Designing a minibinder for a Stegomyia Pol polyprotein domain

How can a small protein cover nonpolar side chains on a target while also satisfying the charged groups and exposed backbone beside them? That is the problem at this site on the beta-barrel domain-containing protein from Stegomyia annotated as retrovirus-related Pol polyprotein from transposon TNT 1-94-like. All structures and binding effects here are computed and would need experimental confirmation.

Target sequence: MVQHGRCNANEWIFDSGTSSHMCREKAILKEAKEVSDSVAVANSMETPVVAKGNVTIKVDVGGATEILDVSEVLCIPDLAMNLLSVHKICSRGHRVVFTNDVCKVIDRSGHVVAVGEQQGGLYRLRQSGRNVTCMTAPKEDIG

Starting binder, 80 residues: EFEIDLKELDELIEFLKELFSNFIKENPNLSEEEAVRRLAEYFERAKEEVVRRFGRKYVIFLYMFFNFHFRFYLFRRFRR

Predicted complex (target, then binder):
């Protein structure tokens, strides 16, 4: 079966096989430090790491836009998607709770700070602020 | 619904990494079609083992691991 799965460069998925957060594009990193390193993603072939830094993501939590700060992110251009490490999240004291269709990241104060939705066997971070409609021009600008 | 236990997750991740490493080591010269078939066999056996050792609640992690990491490996190996 051919899966229609275009991966958006800014899309993040929750990952169960790595201990580090990983992104595809260096441009989204804040305080980026360029590096010339490599890592074996889930004990597979060595994969180049070109930068390290932090990422800020606008997320949708219960219909509200929230800010998710992600630190210690490795930039690995060869990845198909950006990865949020469940292991790293839990090791930092957050709780991650799974149901059939969603997962939730809960901070130490009990607040849900991120939600993942299952699509195609992957849990995709529910993001906001990404719906820029370049193909639809405003017809009228008066209220 | 279940909450992730970090100790159980550590053990599961090590199991999944070993499974992946063994697949790579034991199947060095397969064609893409043979690799896909062999992966399916590994998945079914791994599913039984995950249920036995960690419980059915963690089967979703096996699916997540296969849907990303094995596909990423195949893409890198066969450059597709």
């Amino acid at each position: 079966m051919v899966q229609h799965g275009r991966c958006n460069a800014n899309e993040w998925i929750f990952d169960s096989g790595t201990s580090s957060h990983m992104c595809r594009e260096k441009a989204i990193l804040k305080e980026a430090k360029e590096v010339s390193d490599s890592v074996a993603v889930a004990n597979s072939m060595e994969t180049p790491v070109v930068a390290k830094g932090n990422v800020t993501i606008k997320v949708d939590v219960g219909g509200a836009t929230e800010i998710l700060d992600v630190s210690e992110v490795l930039c690995i251009p060869d990845l198909a998607m950006n990865l949020l490490s469940v292991h790293k999240i839990c090791s930092r004291g957050h709780r991650v709770v799974f149901t059939n269709d969603v997962c939730k990241v809960i901070d130490r104060s009990g607040h849900v700070v991120a939600v993942g939705e299952q699509q195609g066997g992957l849990y995709r971070l529910r993001q906001s602020g990404r719906n820029v409609t370049c193909m639809t021009a405003p017809k009228e600008d008066i209220g | 619904e279940f909450e992730i236990d970090l100790k159980e997750l550590d053990e599961l991740i090590e199991f999944l990494k070993e499974l992946f490493s063994n697949f790579i080591k034991e199947n060095p010269n397969l064609s893409e079609e043979e690799a896909v078939r062999r992966l399916a066999e590994y998945f079914e056996r791994a599913k039984e083992e995950v249920v036995r050792r960690f419980g059915r609640k963690y089967v979703i992690f096996l699916y997540m691991f296969f849907n990303f990491h094995f596909r990423f490996y195949l893409f890198r190996r066969f450059r597709r």

The binder meets the target with its N-terminal loop and its first and third helices. Substitutions are always in the binder, and the residues they touch are the target's. Each mutant is built on and compared with the running best, initially the starting design.

Binder Glu3 forms a salt bridge with Arg95, Met64 touches Phe14, Asp15, Phe98 and Tyr123, and Phe68 touches target Ile13, Met81 and Leu83. Do E3K, M64F and F68E improve binding? No, predicted binding is far worse, and the binder cannot be placed reliably. Lysine facing arginine, or a carboxylate among nonpolar groups, could be responsible, but the effects cannot be separated.

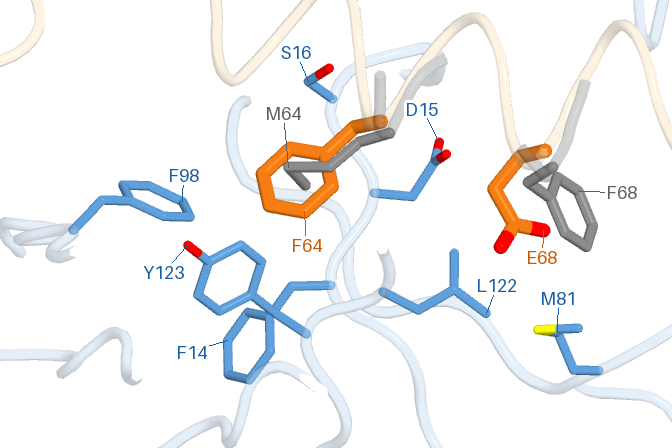
M64F and F68E near target Phe14, Met81, Phe98 and Tyr123, with old side chains gray, new ones orange and target residues blue. Here and below, any dashes link polar atoms that lie close in one sampled model; a bond that most other predictions lack is treated as absent in the text.

Does F68I, at that same nonpolar patch, push affinity up or down? Up, in the prediction, and this becomes the running best. Isoleucine keeps Leu83 and now meets Asp15 and Leu122, suggesting that a compact hydrocarbon fits better than the ring.

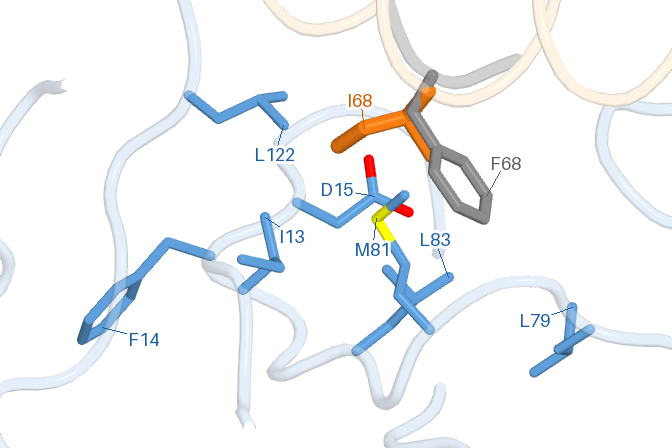
F68I among target Asp15, Met81, Leu83 and Leu122.

Binder Asn67 lies against Leu122, while Arg80 has no lasting contact. Would N67E and R80V disrupt binding? No, modelled binding looks undisturbed, and the running best stands. Glutamate keeps the Leu122 contact and valine only grazes Met1, so little changes.

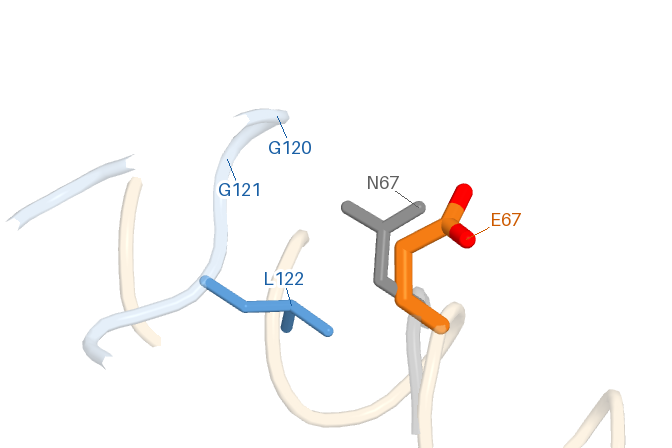
N67E beside target Gly121 and Leu122.

Binder Phe61 rests on Ser16 and Phe98. Does F61Y strengthen, weaken or preserve binding? It weakens it, by this estimate, and is discarded. Tyrosine adds a Val86 contact and a backbone hydrogen bond to Ser16, so contacts do not explain the loss. Burying its hydroxyl may be costly.

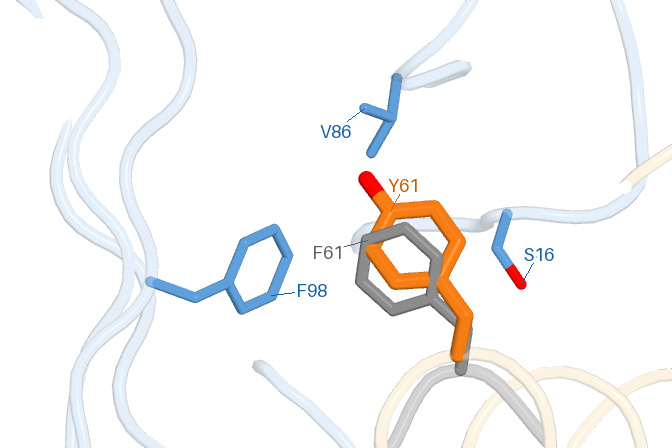
F61Y with target Ser16, Val86 and Phe98.

In the first helix, Leu6 touches His87, Cys90 and Ser91, binder Ile13 touches Ser16 and His87, and Phe20 covers Ala42 and Ser44. Do L6G, I13R and F20A improve binding? No, computed binding is far worse. Glycine loses contact, arginine moves to Gly17 and Thr18, and alanine meets only Asn43. Losing nonpolar surface along the helix is a likely cause.

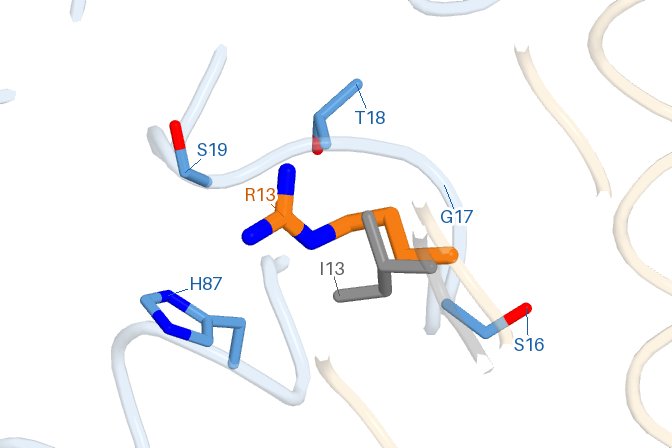
I13R near target Gly17, Thr18 and His87.

Binder Glu1 touches Val97 and Thr99, Glu3 pairs with Arg95, and His69 hydrogen-bonds to Asp15. Which way do E1R, E3D and H69Q move affinity? Sharply down, by prediction. Positions 1 and 3 disengage, the loop loses its backbone hydrogen bonds to Val96 and Phe98, and glutamine trades Asp15 for the Ala42 backbone. Either the loosened loop or the lost Asp15 bond could account for it.

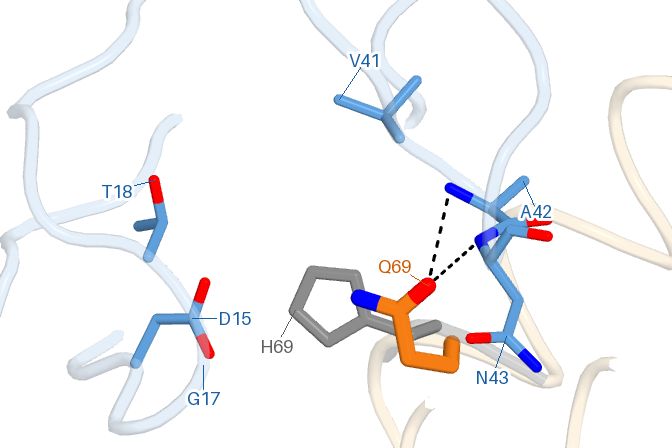
H69Q near target Asp15 and Ala42.

Binder Ile4 sits among Val86, Cys90, Val96 and Phe98. Would I4M disrupt binding? No, it is predicted to stay about level, and isoleucine remains. Methionine gives up Val86 and Cys90 but keeps the rest, including the backbone hydrogen bond to Val96, which may be enough.

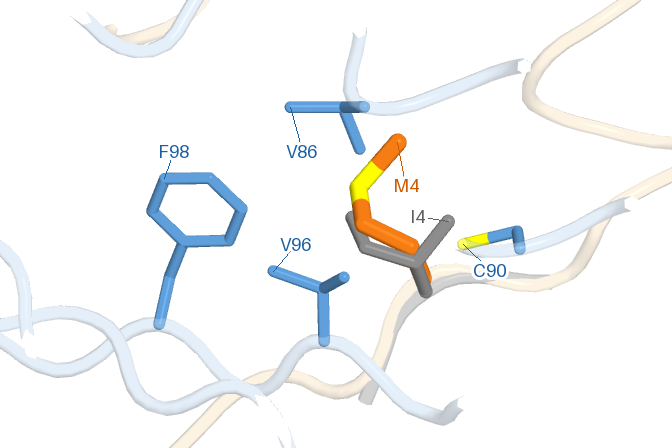
I4M among target Val86, Cys90, Val96 and Phe98.

Binder Phe2 lies against Phe98 and bonds to its backbone, while Asp10 hydrogen-bonds to His87. Do F2L and D10E strengthen, weaken or preserve binding? They strengthen it, by this estimate, and both enter the running best. Leucine keeps only the backbone bond, while the longer glutamate both bonds to and lies against His87. That reach may help, though neither substitution is tested alone.

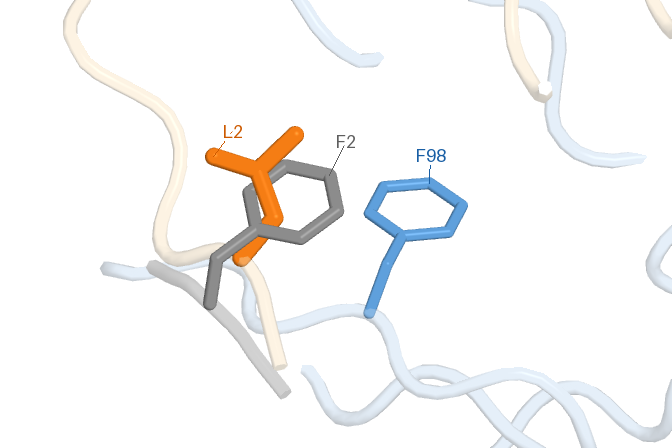
F2L beside target Phe98.

Binder Leu2 bonds to the Phe98 backbone, Phe61 touches Ser16 and Phe98, and Phe72 touches Asp78 and Leu79. Do L2A, F61I and F72L improve binding? No, predicted binding stays about the same, and none is kept. Alanine and isoleucine retain the old partners, while leucine shifts to Ala80. Rings seem dispensable at 61 and 72.

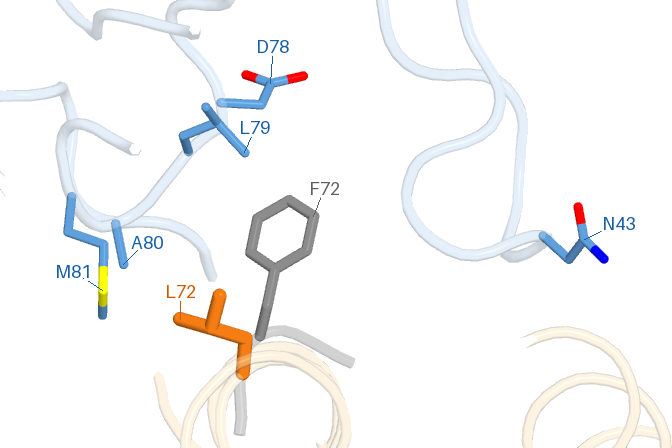
F72L near target Asp78, Leu79 and Ala80.

Binder Glu1 touches Val97 and Thr99, and Arg76 hydrogen-bonds to Thr47. Do E1A and R76N push affinity up or down? Neither direction, the prediction suggests, so both are dropped. Alanine just skims Val97 through Thr99 and asparagine brushes Asp78, implying that the original contacts contribute little.

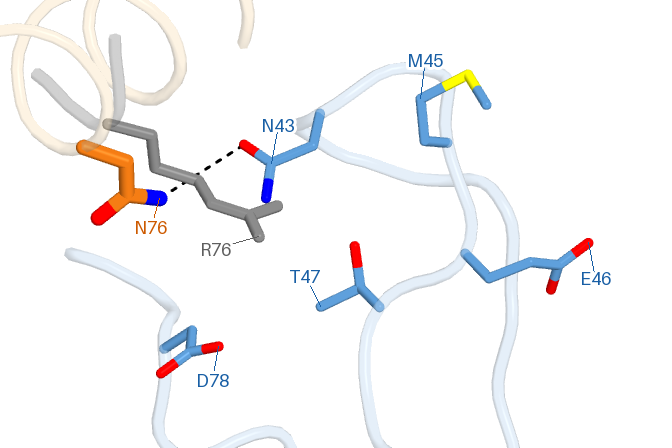
R76N near target Thr47 and Asp78.

Would R76L, replacing that same partner of Thr47, disrupt binding? No, computed binding looks undisturbed, and the running best stands. Leucine settles against Met45 and Asp78, and binder Arg79 forms a salt bridge with Asp78, perhaps offsetting the lost hydrogen bond.

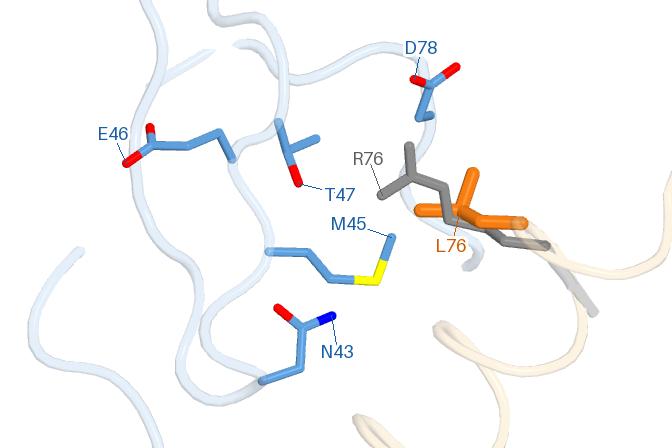
R76L near target Met45, Thr47 and Asp78.

Binder Glu1 still meets Val97 and Thr99, and Leu6 touches His87 and Ser91. Do E1Y and L6S strengthen, weaken or preserve binding? They weaken it greatly, by this estimate. Tyrosine keeps Val97, but serine hardly reaches Cys90 and leaves both former partners. Since the L6G mutant also fared badly, losing leucine is the likelier cause, although neither mutant isolates it.

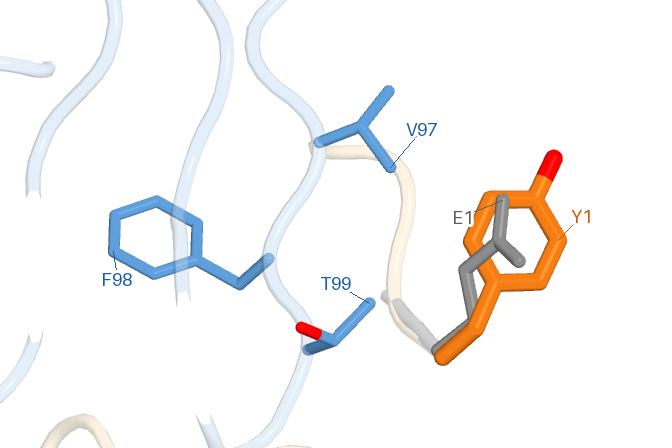
E1Y beside target Val97 and Thr99.

With Glu1 as before and binder Met64 against Phe98 and Tyr123, do E1D and M64L improve binding? No, modelled binding is about the same, and neither is adopted. Aspartate keeps Val97, while leucine trades Phe98 for Leu122, apparently an even exchange of nonpolar contacts.

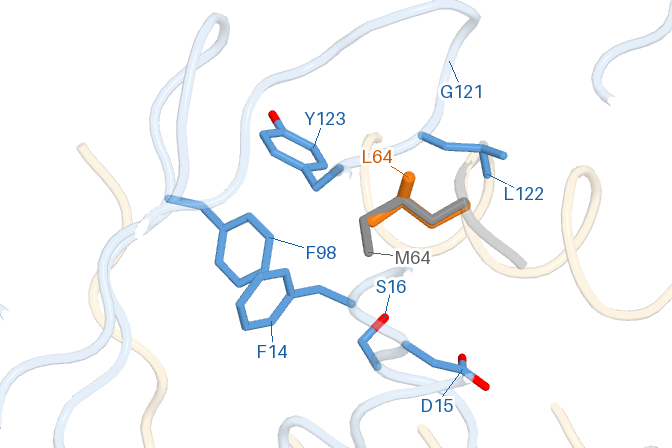
M64L among target Phe98, Leu122 and Tyr123.

Binder Ile4 contacts Val86, Cys90, Val96 and Phe98, binder Ile13 touches Gly17 and His87, and Phe72 touches Asp78 and Leu79. Which way do I4V, I13M and F72Q move affinity? Up, by prediction, giving a new running best. Valine keeps every partner, methionine touches Thr18 and His87, and glutamine hydrogen-bonds to the backbone of Asp78 and Ala80. An amide can satisfy backbone groups that a phenyl ring cannot, a plausible but unisolated source of the gain.

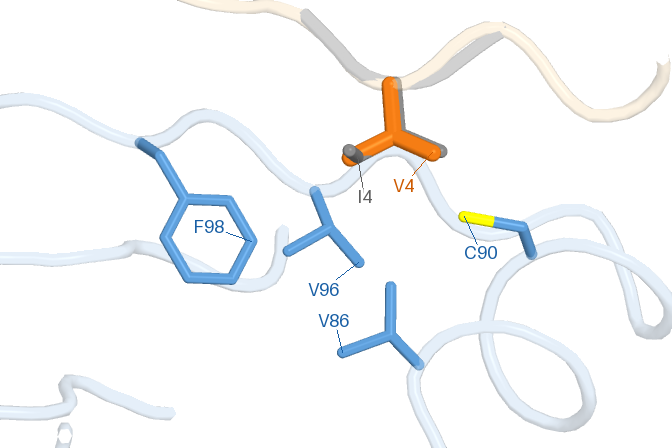
I4V among target Val86, Cys90, Val96 and Phe98.

Binder Ile60 touches Tyr123, and Arg76 now only skims Thr47 and Asp78. Would I60V and R76L disrupt binding? No, predicted binding holds steady, and the running best is unchanged. Valine still reaches Tyr123 and leucine again finds Met45 and Asp78, so both positions seem tolerant.

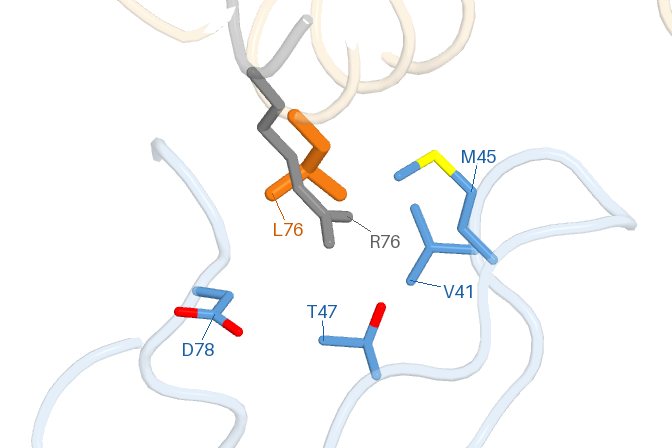
R76L with target Met45, Thr47 and Asp78.

Binder Phe20 covers Ala42, Asn43 and Ser44, while Phe43 and Phe75 make no lasting contact. Do F20L, F43R and F75M strengthen, weaken or preserve binding? They strengthen it, by this estimate, and all join the running best. Leucine keeps Ala42 and Ser44, methionine reaches Ala80, and binder Ile24 gains Ser44. Arginine stays off the target, so any effect it has is probably indirect, and the credit cannot be divided.

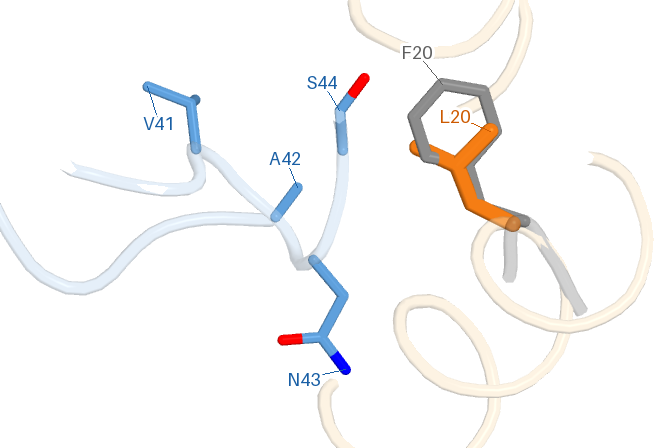
F20L beside target Ala42, Asn43 and Ser44.

Binder Glu1 touches Val97 and Thr99, and Phe65 lies on Gly17 and Ala42. Do E1Q and F65Y improve binding? No, computed binding stays about the same, and neither is kept. Glutamine retains Val97 and tyrosine retains Gly17, and the contacts they shed appear to matter little.

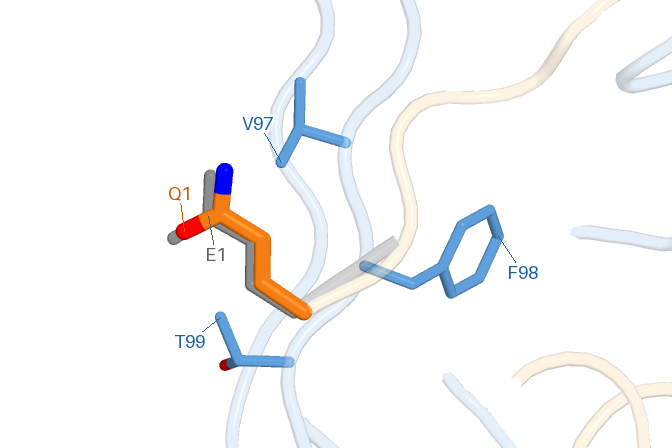
E1Q beside target Val97 and Thr99.

The overall best carries F2L, I4V, D10E, I13M, F20L, F43R, F68I, F72Q and F75M. It is predicted to bind far better than the starting design, with a confidently modelled interface.

Final binder: ELEVDLKELEELMEFLKELLSNFIKENPNLSEEEAVRRLAEYRERAKEEVVRRFGRKYVIFLYMFFNIHFRQYLMRRFRR

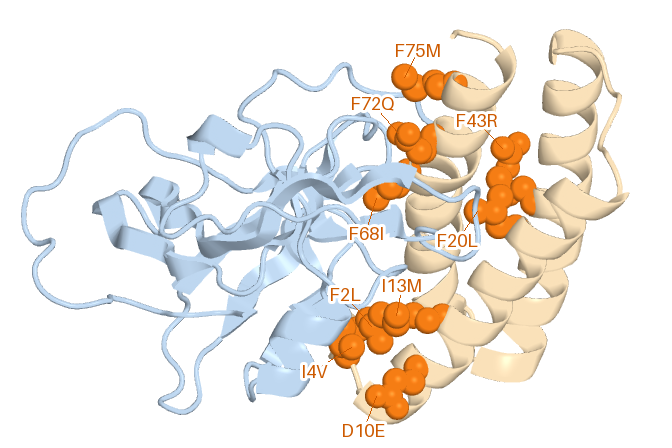
The final complex, with the target pale blue, the binder pale orange and side chains that differ from the start as orange spheres.

What does this target want? The predictions favor an N-terminal loop whose backbone pairs with target Val96 and Phe98, with glutamate at binder position 3 facing Arg95 and a branched hydrocarbon at 4. Along the first helix they favor leucine at 6, glutamate at 10 and methionine at 13 around target His87, and leucine at 20 against Ala42. In the third helix they favor nonpolar residues at 61 and 64, isoleucine at 68, histidine at 69 for target Asp15, glutamine at 72 for the exposed backbone, and methionine at 75. Binder positions 1, 60, 67 and 76 seem more forgiving.

The predictions disfavor tyrosine at 61 and, less certainly, small residues at 6, charges at 13 or 68, and replacement of binder Glu3 or His69. Only the preference for isoleucine at 68 and the penalty for tyrosine at 61 are shown by single substitutions. The other preferences are inferred from combined changes and modelled contacts.